Nanobody variants against a TfoX N-terminal domain-containing protein

Target, a TfoX N-terminal domain-containing protein from Enterobacterales: MPVYDELTQYILDQIAPLGRFAVRRMFGCTALFHDGLMVLLIDPAGRLFLKTDADSLSRFTAAGCEPFTYTRRGADGTMKAVALSFYTLPDALLEDQEALIAWVRSAIDAAKRADHGKKRAARPPRPAAG

Starting nanobody, numbered sequentially along the chain: EVQLVESGGGLVQPGRSLTLSCAASGFTFSVSLMGWYRQAPGKQRELVAAIFFALTEYADSVKGRFTISRDNAKNSIYLQMNSLRPEDTALYYCARISYSSSGGEYNYWGQGTQVTVSS

This is the structural model for those sequences.
């Protein structure tokens, strides 16, 4: 039986109307997947990040949300910040289930667009036995 | 159709290095969660390294010795394996990693490339 922390379980309970999510620990974070696509990250500090794309980004920036950033060594030997297309969740959404569901739905849609452009036709095929 | 073609396996002495490559096609590579798995004889297939954008994750047994990287222009991932040990001997698989709604892995696999570290 998987054991999730209280925040992860709370989020899963609140967004259950969107269907089932897979939960995995990876990259030092807790990652939530919907239909095989990563849509939400929870970092070690408990901050939540939602998948964005060009269509959805403006509402995140207008709300003052910030991108998930990662530091890597650049070609010139300096450390560079690299931003993922995942942005912080507005704080008020944790207490507003209807709004939270709407914003997570937008993350699902952004993930789908990024995977296929805007013309998603199919899920990844199942692997062959073996 | 998703295709993953591994290369670069071989027989090497302990302490030496090897680089595996995987060329991918049939899906949007730059936004995909990719990884390397390995399966030693009599063992379960295990995740060795994963990469998503610039984020990487490694199995404890390979941290500090193996490095995963990606080149989006070539639709390829790589595994640089340094300080190889006999216990690294395995069939190495490239994977496009996915998870079903029930939480199980639902990966696309290559055919694998054999790495043998012989002392």
């Amino acid at each position: 039986m998987p054991v999730y922390d209280e925040l992860t379980q709370y989020i899963l309970d609140q967004i259950a109307p969107l269907g089932r999510f897979a939960v995995r620990r990876m990259f030092g974070c807790t990652a939530l997947f919907h239909d095989g696509l990563m849509v939400l990250l929870i970092d070690p500090a408990g901050r939540l990040f939602l998948k964005t794309d060009a269509d959805s980004l403006s509402r995140f920036t207008a709300a003052g949300c910030e991108p998930f950033t990662y530091t890597r060594r650049g070609a010139d030997g300096t450390m560079k910040a690299v931003a993922l297309s995942f942005y912080t969740l507005p704080d008020a959404l944790l207490e507003d289930q209807e709004a939270l569901i709407a914003w997570v739905r937008s993350a699902i849609d952004a993930a789908k667009r990024a995977d296929h452009g805007k013309k998603r036709a199919a899920r990844p095929p199942r692997p062959a036995a073996g | 159709e998703v295709q993953l073609v591994e290369s670069g396996g071989g027989l090497v002495q302990p302490g030496r290095s090897l680089t595996l490559s995987c060329a991918a096609s049939g899906f949007t590579f730059s936004v995909s969660l990719m990884g390397w798995y390995r399966q030693a004889p009599g063992k379960q297939r295990e995740l060795v390294a994963a990469i998503f954008f610039a984020l990487t994750e490694y199995a404890d047994s390979v941290k500090g010795r193996f490095t995963i990287s990606r080149d989006n222009a070539k639709n390829s991932i790589y595994l640089q394996m340094n300080s190889l040990r006999p216990e690294d001997t395995a069939l190495y698989y490239c994977a496009r990693i996915s998870y079903s709604s029930s939480g199980g892995e639902y990966n696309y696999w290559g055919q694998g490339t054999q790495v043998t570290v012989s002392s």

Every structure and outcome here is a computed prediction, with nothing measured in the laboratory.

1. The binder edit L55I, in CDR2, ranks worse than the starting design, which remains the baseline. L55 lies against target F27, Y70 and L84, whereas the isoleucine variant cannot be placed reliably on the target. Both side chains are hydrophobic and equal in size, so shape is the likely difference: isoleucine branches closer to the backbone.

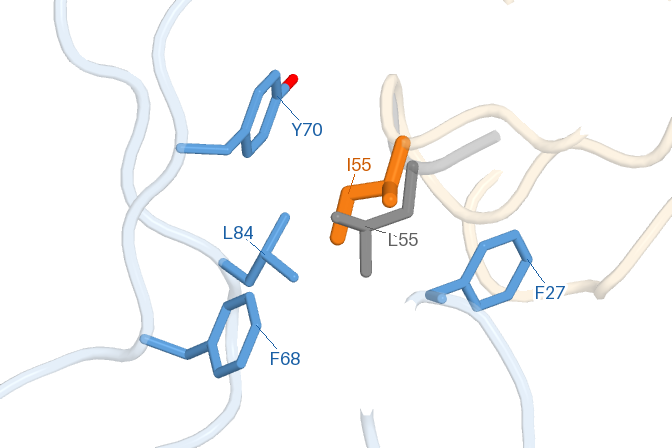
Close-up of L55I, with the old side chain in gray, the new one in orange and target F27, F68, Y70 and L84 in blue. The close-ups each come from a single predicted structure, whose polar contacts are dashed; the text follows the consensus of the predictions, so the two can differ.

2. F53E, also in CDR2, is predicted to bind far more tightly. The phenylalanine only rests against target L84. Glutamate keeps that contact and adds hydrogen bonds to the backbone and side chain of target S85. The gain probably comes from its carboxylate pairing with polar groups that a phenyl ring cannot satisfy. This variant becomes the baseline.

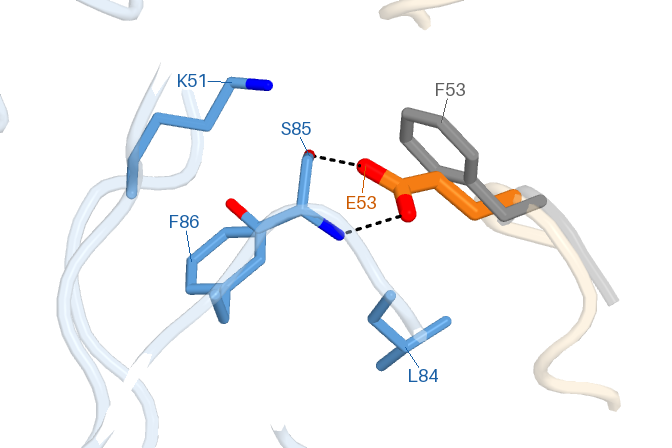
F53E beside target K51, L84, S85 and F86.

3. L55Y gives a far poorer predicted binder and is not kept. In the baseline, L55 touches target F27 and L84; with tyrosine, the modelled complex is too uncertain for contacts to be assigned. A bulky, rigid ring with a polar tip may not fit the hydrophobic space that leucine occupies.

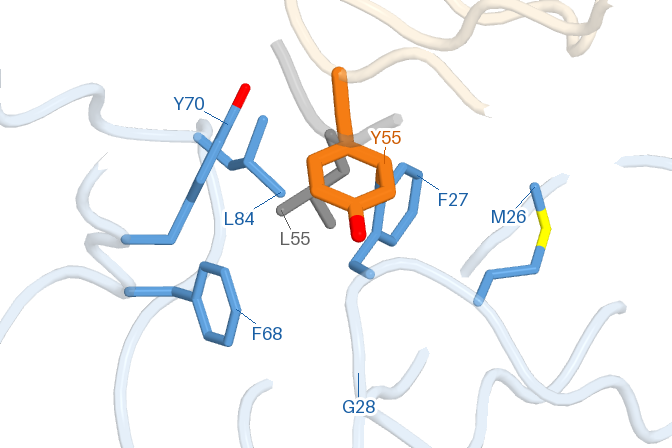
L55Y among target residues including F27, F68, Y70 and L84.

4. With G103W, in CDR3, the design ranks about the same. The glycine backbone forms a hydrogen bond to target R24. Tryptophan instead lies against target R123 and R126, and binder Y106 gains a contact with target P124. Aromatic rings often associate with arginine, but here the new contacts may only offset the lost bond. The baseline keeps G103.

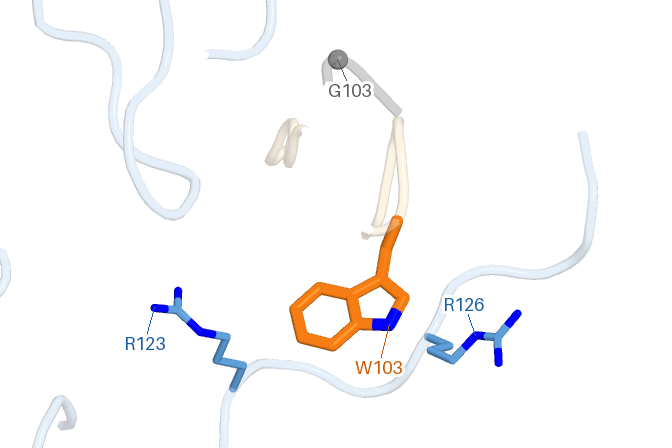
G103W near target R123 and R126, with the old binder overlaid on the new pose.

5. The CDR3 edit E105N leaves predicted binding essentially unchanged. E105 only grazes target R24, and asparagine finds no lasting partner on the target. Although glutamate and arginine carry opposite charges, so marginal a contact appears to contribute little. The edit is not carried forward.

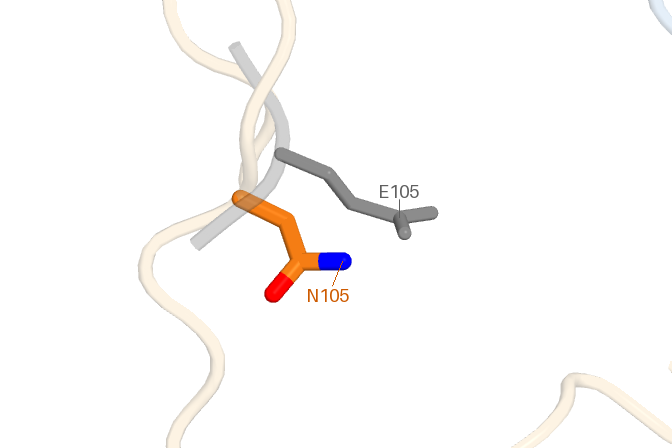
E105N, with no target residue near enough to be drawn.

6. L33K, in CDR1, ranks far worse, and leucine stays. L33 sits against a hydrophobic cluster formed by target M26, F27 and F33, while the lysine variant has no dependable bound arrangement. A plausible cause is the cost of stripping water from a charged amine and placing it among side chains that offer no countercharge.

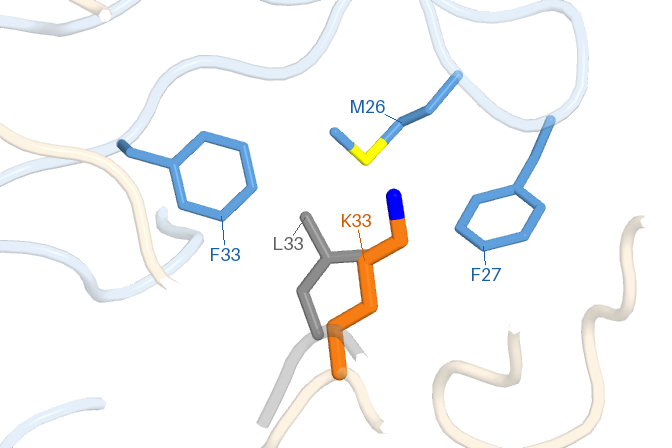
L33K facing target M26, F27 and F33.

7. The CDR3 variant Y99H is predicted to bind more weakly and is set aside. Y99 contacts target R24 and F33. Histidine retains these contacts and adds a hydrogen bond to R24 and a main-chain hydrogen bond with target G36, but binder G103 loses its backbone bond to R24. That loss, or poorer coverage by the smaller ring, may outweigh the added polar interactions.

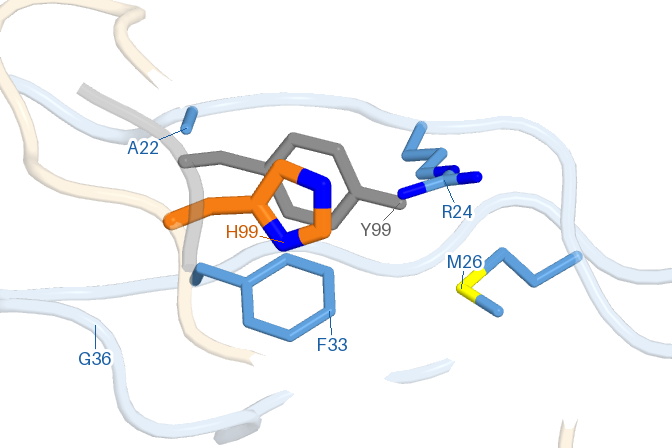
Y99H with target A22, R24, M26, F33 and G36.

8. L55V is a poorer predicted binder than the baseline. Valine meets target F27 and L84, as leucine does, and also touches target Y70 and hydrogen-bonds to it through the binder backbone. Elsewhere, binder T28 loses its hydrogen bond to the backbone of target D115. The local contacts do not explain the decline, but the isoleucine, tyrosine and valine results together suggest that this site prefers the reach and shape of leucine, which is retained.

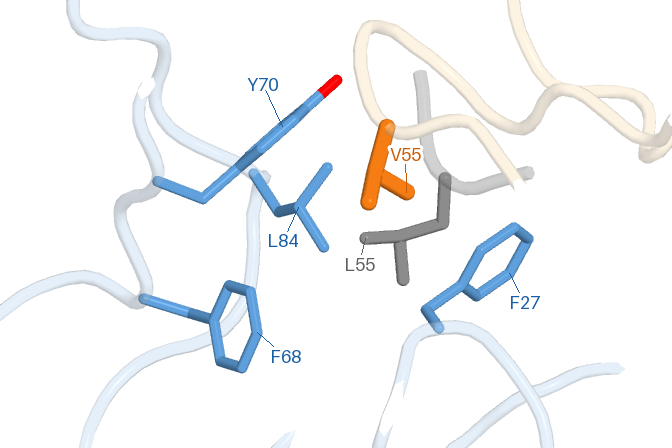
L55V beside target F27, F68, Y70 and L84.

9. E57Y, in CDR2, ranks worse and is dropped. E57 lies along target M26 and F27 and forms a hydrogen bond to the F27 backbone. Tyrosine still touches F27 but loses both the bond and the M26 contact. An aromatic ring seems a poor substitute for a carboxylate that engages the target's main chain.

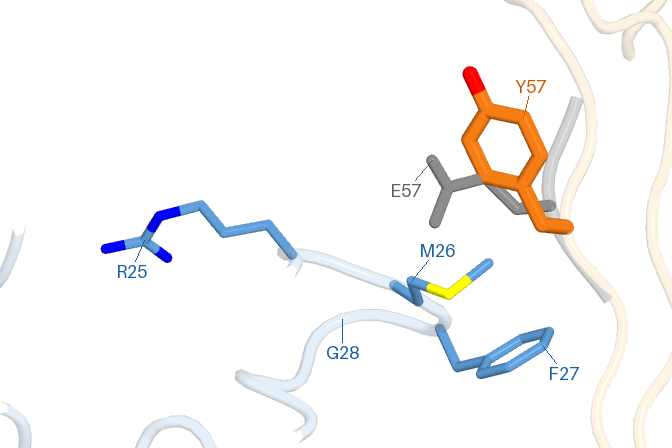
E57Y next to target R25, M26, F27 and G28.

10. The CDR2 edit F52L yields a better predicted binder, which becomes the baseline. F52 contacts target F27, M38 and F86; leucine keeps F27 and M38 and exchanges F86 for L84. Binder T28 now hydrogen-bonds to the target backbone at A114 and G117 in place of D115, and binder S98 comes against target G36. These scattered changes suggest that the smaller, more flexible side chain lets the nanobody settle differently while preserving hydrophobic contact.

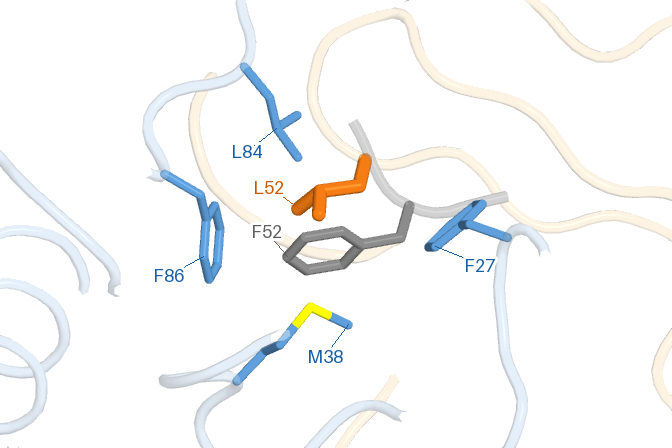
F52L among target F27, M38, L84 and F86.

11. L52V is predicted to bind far more weakly, so L52 stays. Valine still reaches target F27 and M38 but no longer meets L84. Being one carbon shorter, it probably leaves part of the hydrophobic site unfilled. Of phenylalanine, leucine and valine at this position, only leucine contacts L84, which points to a specific fit rather than a general benefit from smaller size.

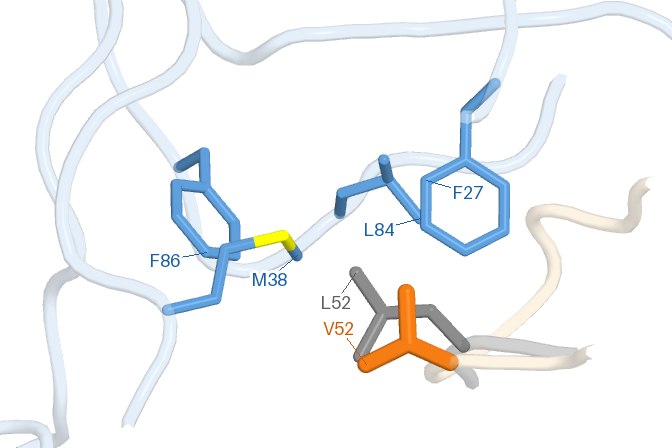
L52V among target F27, M38, L84 and F86.

12. The E57V variant ranks far worse and is not adopted. Like tyrosine, valine keeps contact with target F27 but loses M26 and the hydrogen bond to the F27 backbone. Binder L52 also parts from target L84, and binder L55 loses a backbone hydrogen bond to target Y70 that is present in the current baseline. A new contact from L55 to target F68 and a hydrogen bond from binder S101 to target R20 do not compensate. Removing the polar anchor may unsettle the rest of CDR2.

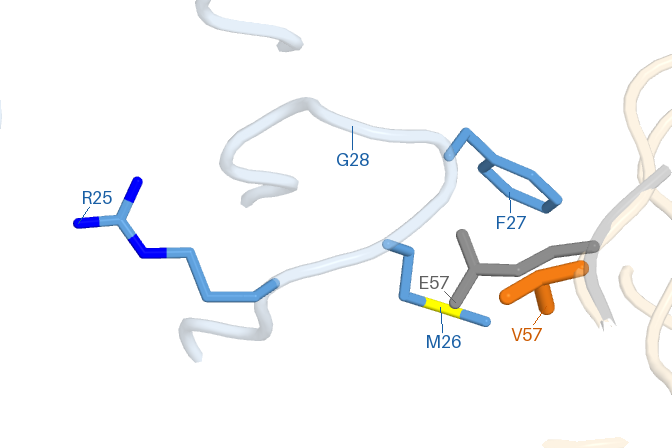
E57V alongside target R25, M26, F27 and G28.

13. With E57D, the nanobody is predicted to bind more tightly, and this variant becomes the baseline. Aspartate gives up target M26 but preserves the contact with F27 and the hydrogen bond to its backbone. Binder L55 gains target F68, while binder T28 loses its bond to the backbone of target G117. Because E57V also loses M26 and gains F68, the retained hydrogen bond is a likelier distinction between the two. The shorter acid may make that bond with less conformational freedom to surrender.

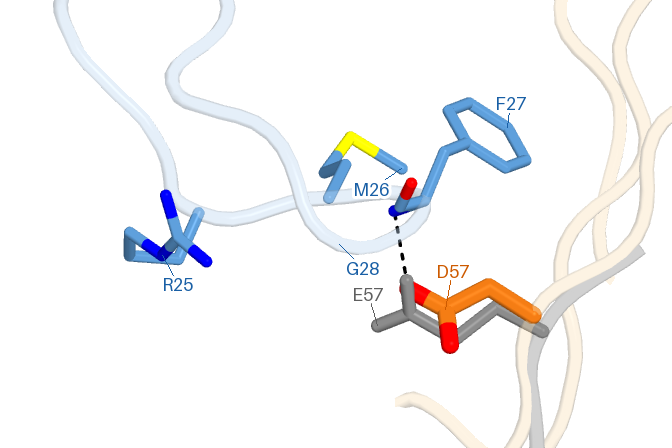
E57D next to target R25, M26, F27 and G28.

14. Y108E, in CDR3, ranks about level with the baseline. Y108 leans against target P125, and glutamate makes no persistent contact in its place. Aromatic rings can stack favorably on proline, but this pairing appears dispensable. The baseline keeps Y108.

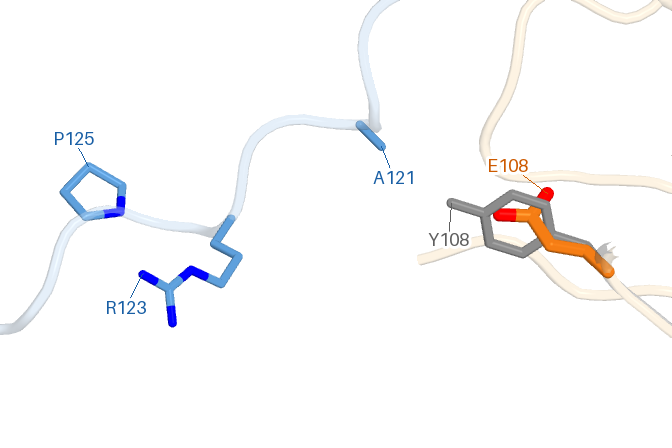
Y108E near target A121, R123 and P125.

15. E53P is a far poorer predicted binder, and glutamate stays. E53 touches target L84 and hydrogen-bonds to the backbone and side chain of target S85, whereas the proline variant yields no trustworthy placement on the target. Proline's side chain cannot form those bonds, and its ring restricts the backbone and may distort CDR2. Either effect could account for the decline.

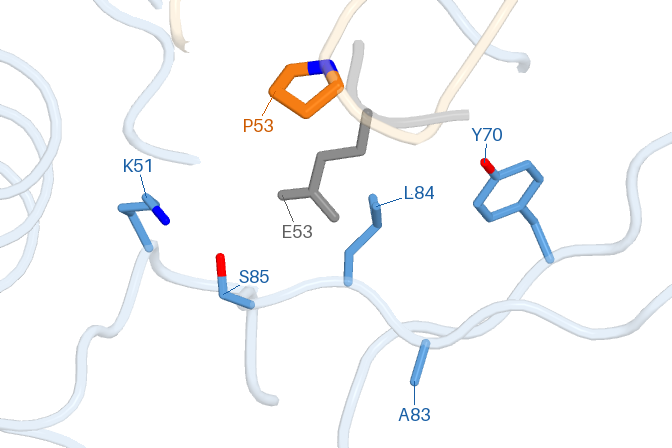
E53P with target K51, Y70, A83, L84 and S85.

The best design in the series carries F52L+F53E+E57D, ranks far better than the start and has a confidently predicted interface. Its sequence is: EVQLVESGGGLVQPGRSLTLSCAASGFTFSVSLMGWYRQAPGKQRELVAAILEALTDYADSVKGRFTISRDNAKNSIYLQMNSLRPEDTALYYCARISYSSSGGEYNYWGQGTQVTVSS

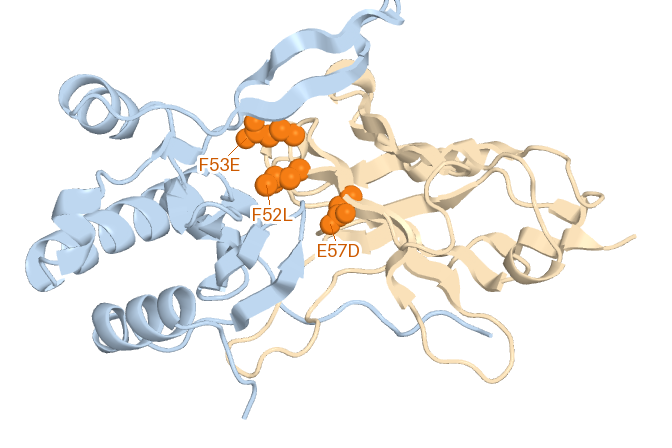
The whole final complex, with the target in pale blue, the binder in pale orange and the side chains that differ from the start as orange spheres.

Against this target, the predictions favor a hydrophobic center flanked by acidic hydrogen-bonding side chains, mostly supplied by CDR2. Binder L33, L52 and L55 gather around target F27 and between them reach M26, F33, M38, F68, Y70 and L84. Leucine ranks best of the residues tried at each of these positions. On the flanks, the favored residues are glutamate at binder position 53, bonding to target S85, and aspartate at 57, bonding to the backbone of target F27. In CDR3, tyrosine at 99 is preferred to histidine against target R24 and F33. Binder R96 forms a modelled salt bridge with target D115, although no variant tests its importance.

The predictions disfavor lysine at binder position 33, aromatic or beta-branched side chains in place of the leucines at 52 and 55, and residues at 53 or 57 that forfeit the hydrogen bonds made there. The edits tried at 103, 105 and 108 make little difference. Added contacts alone do not ensure tighter predicted binding; what the predictions appear to reward is a close hydrophobic fit around target F27 and L84, with both acidic anchors in place.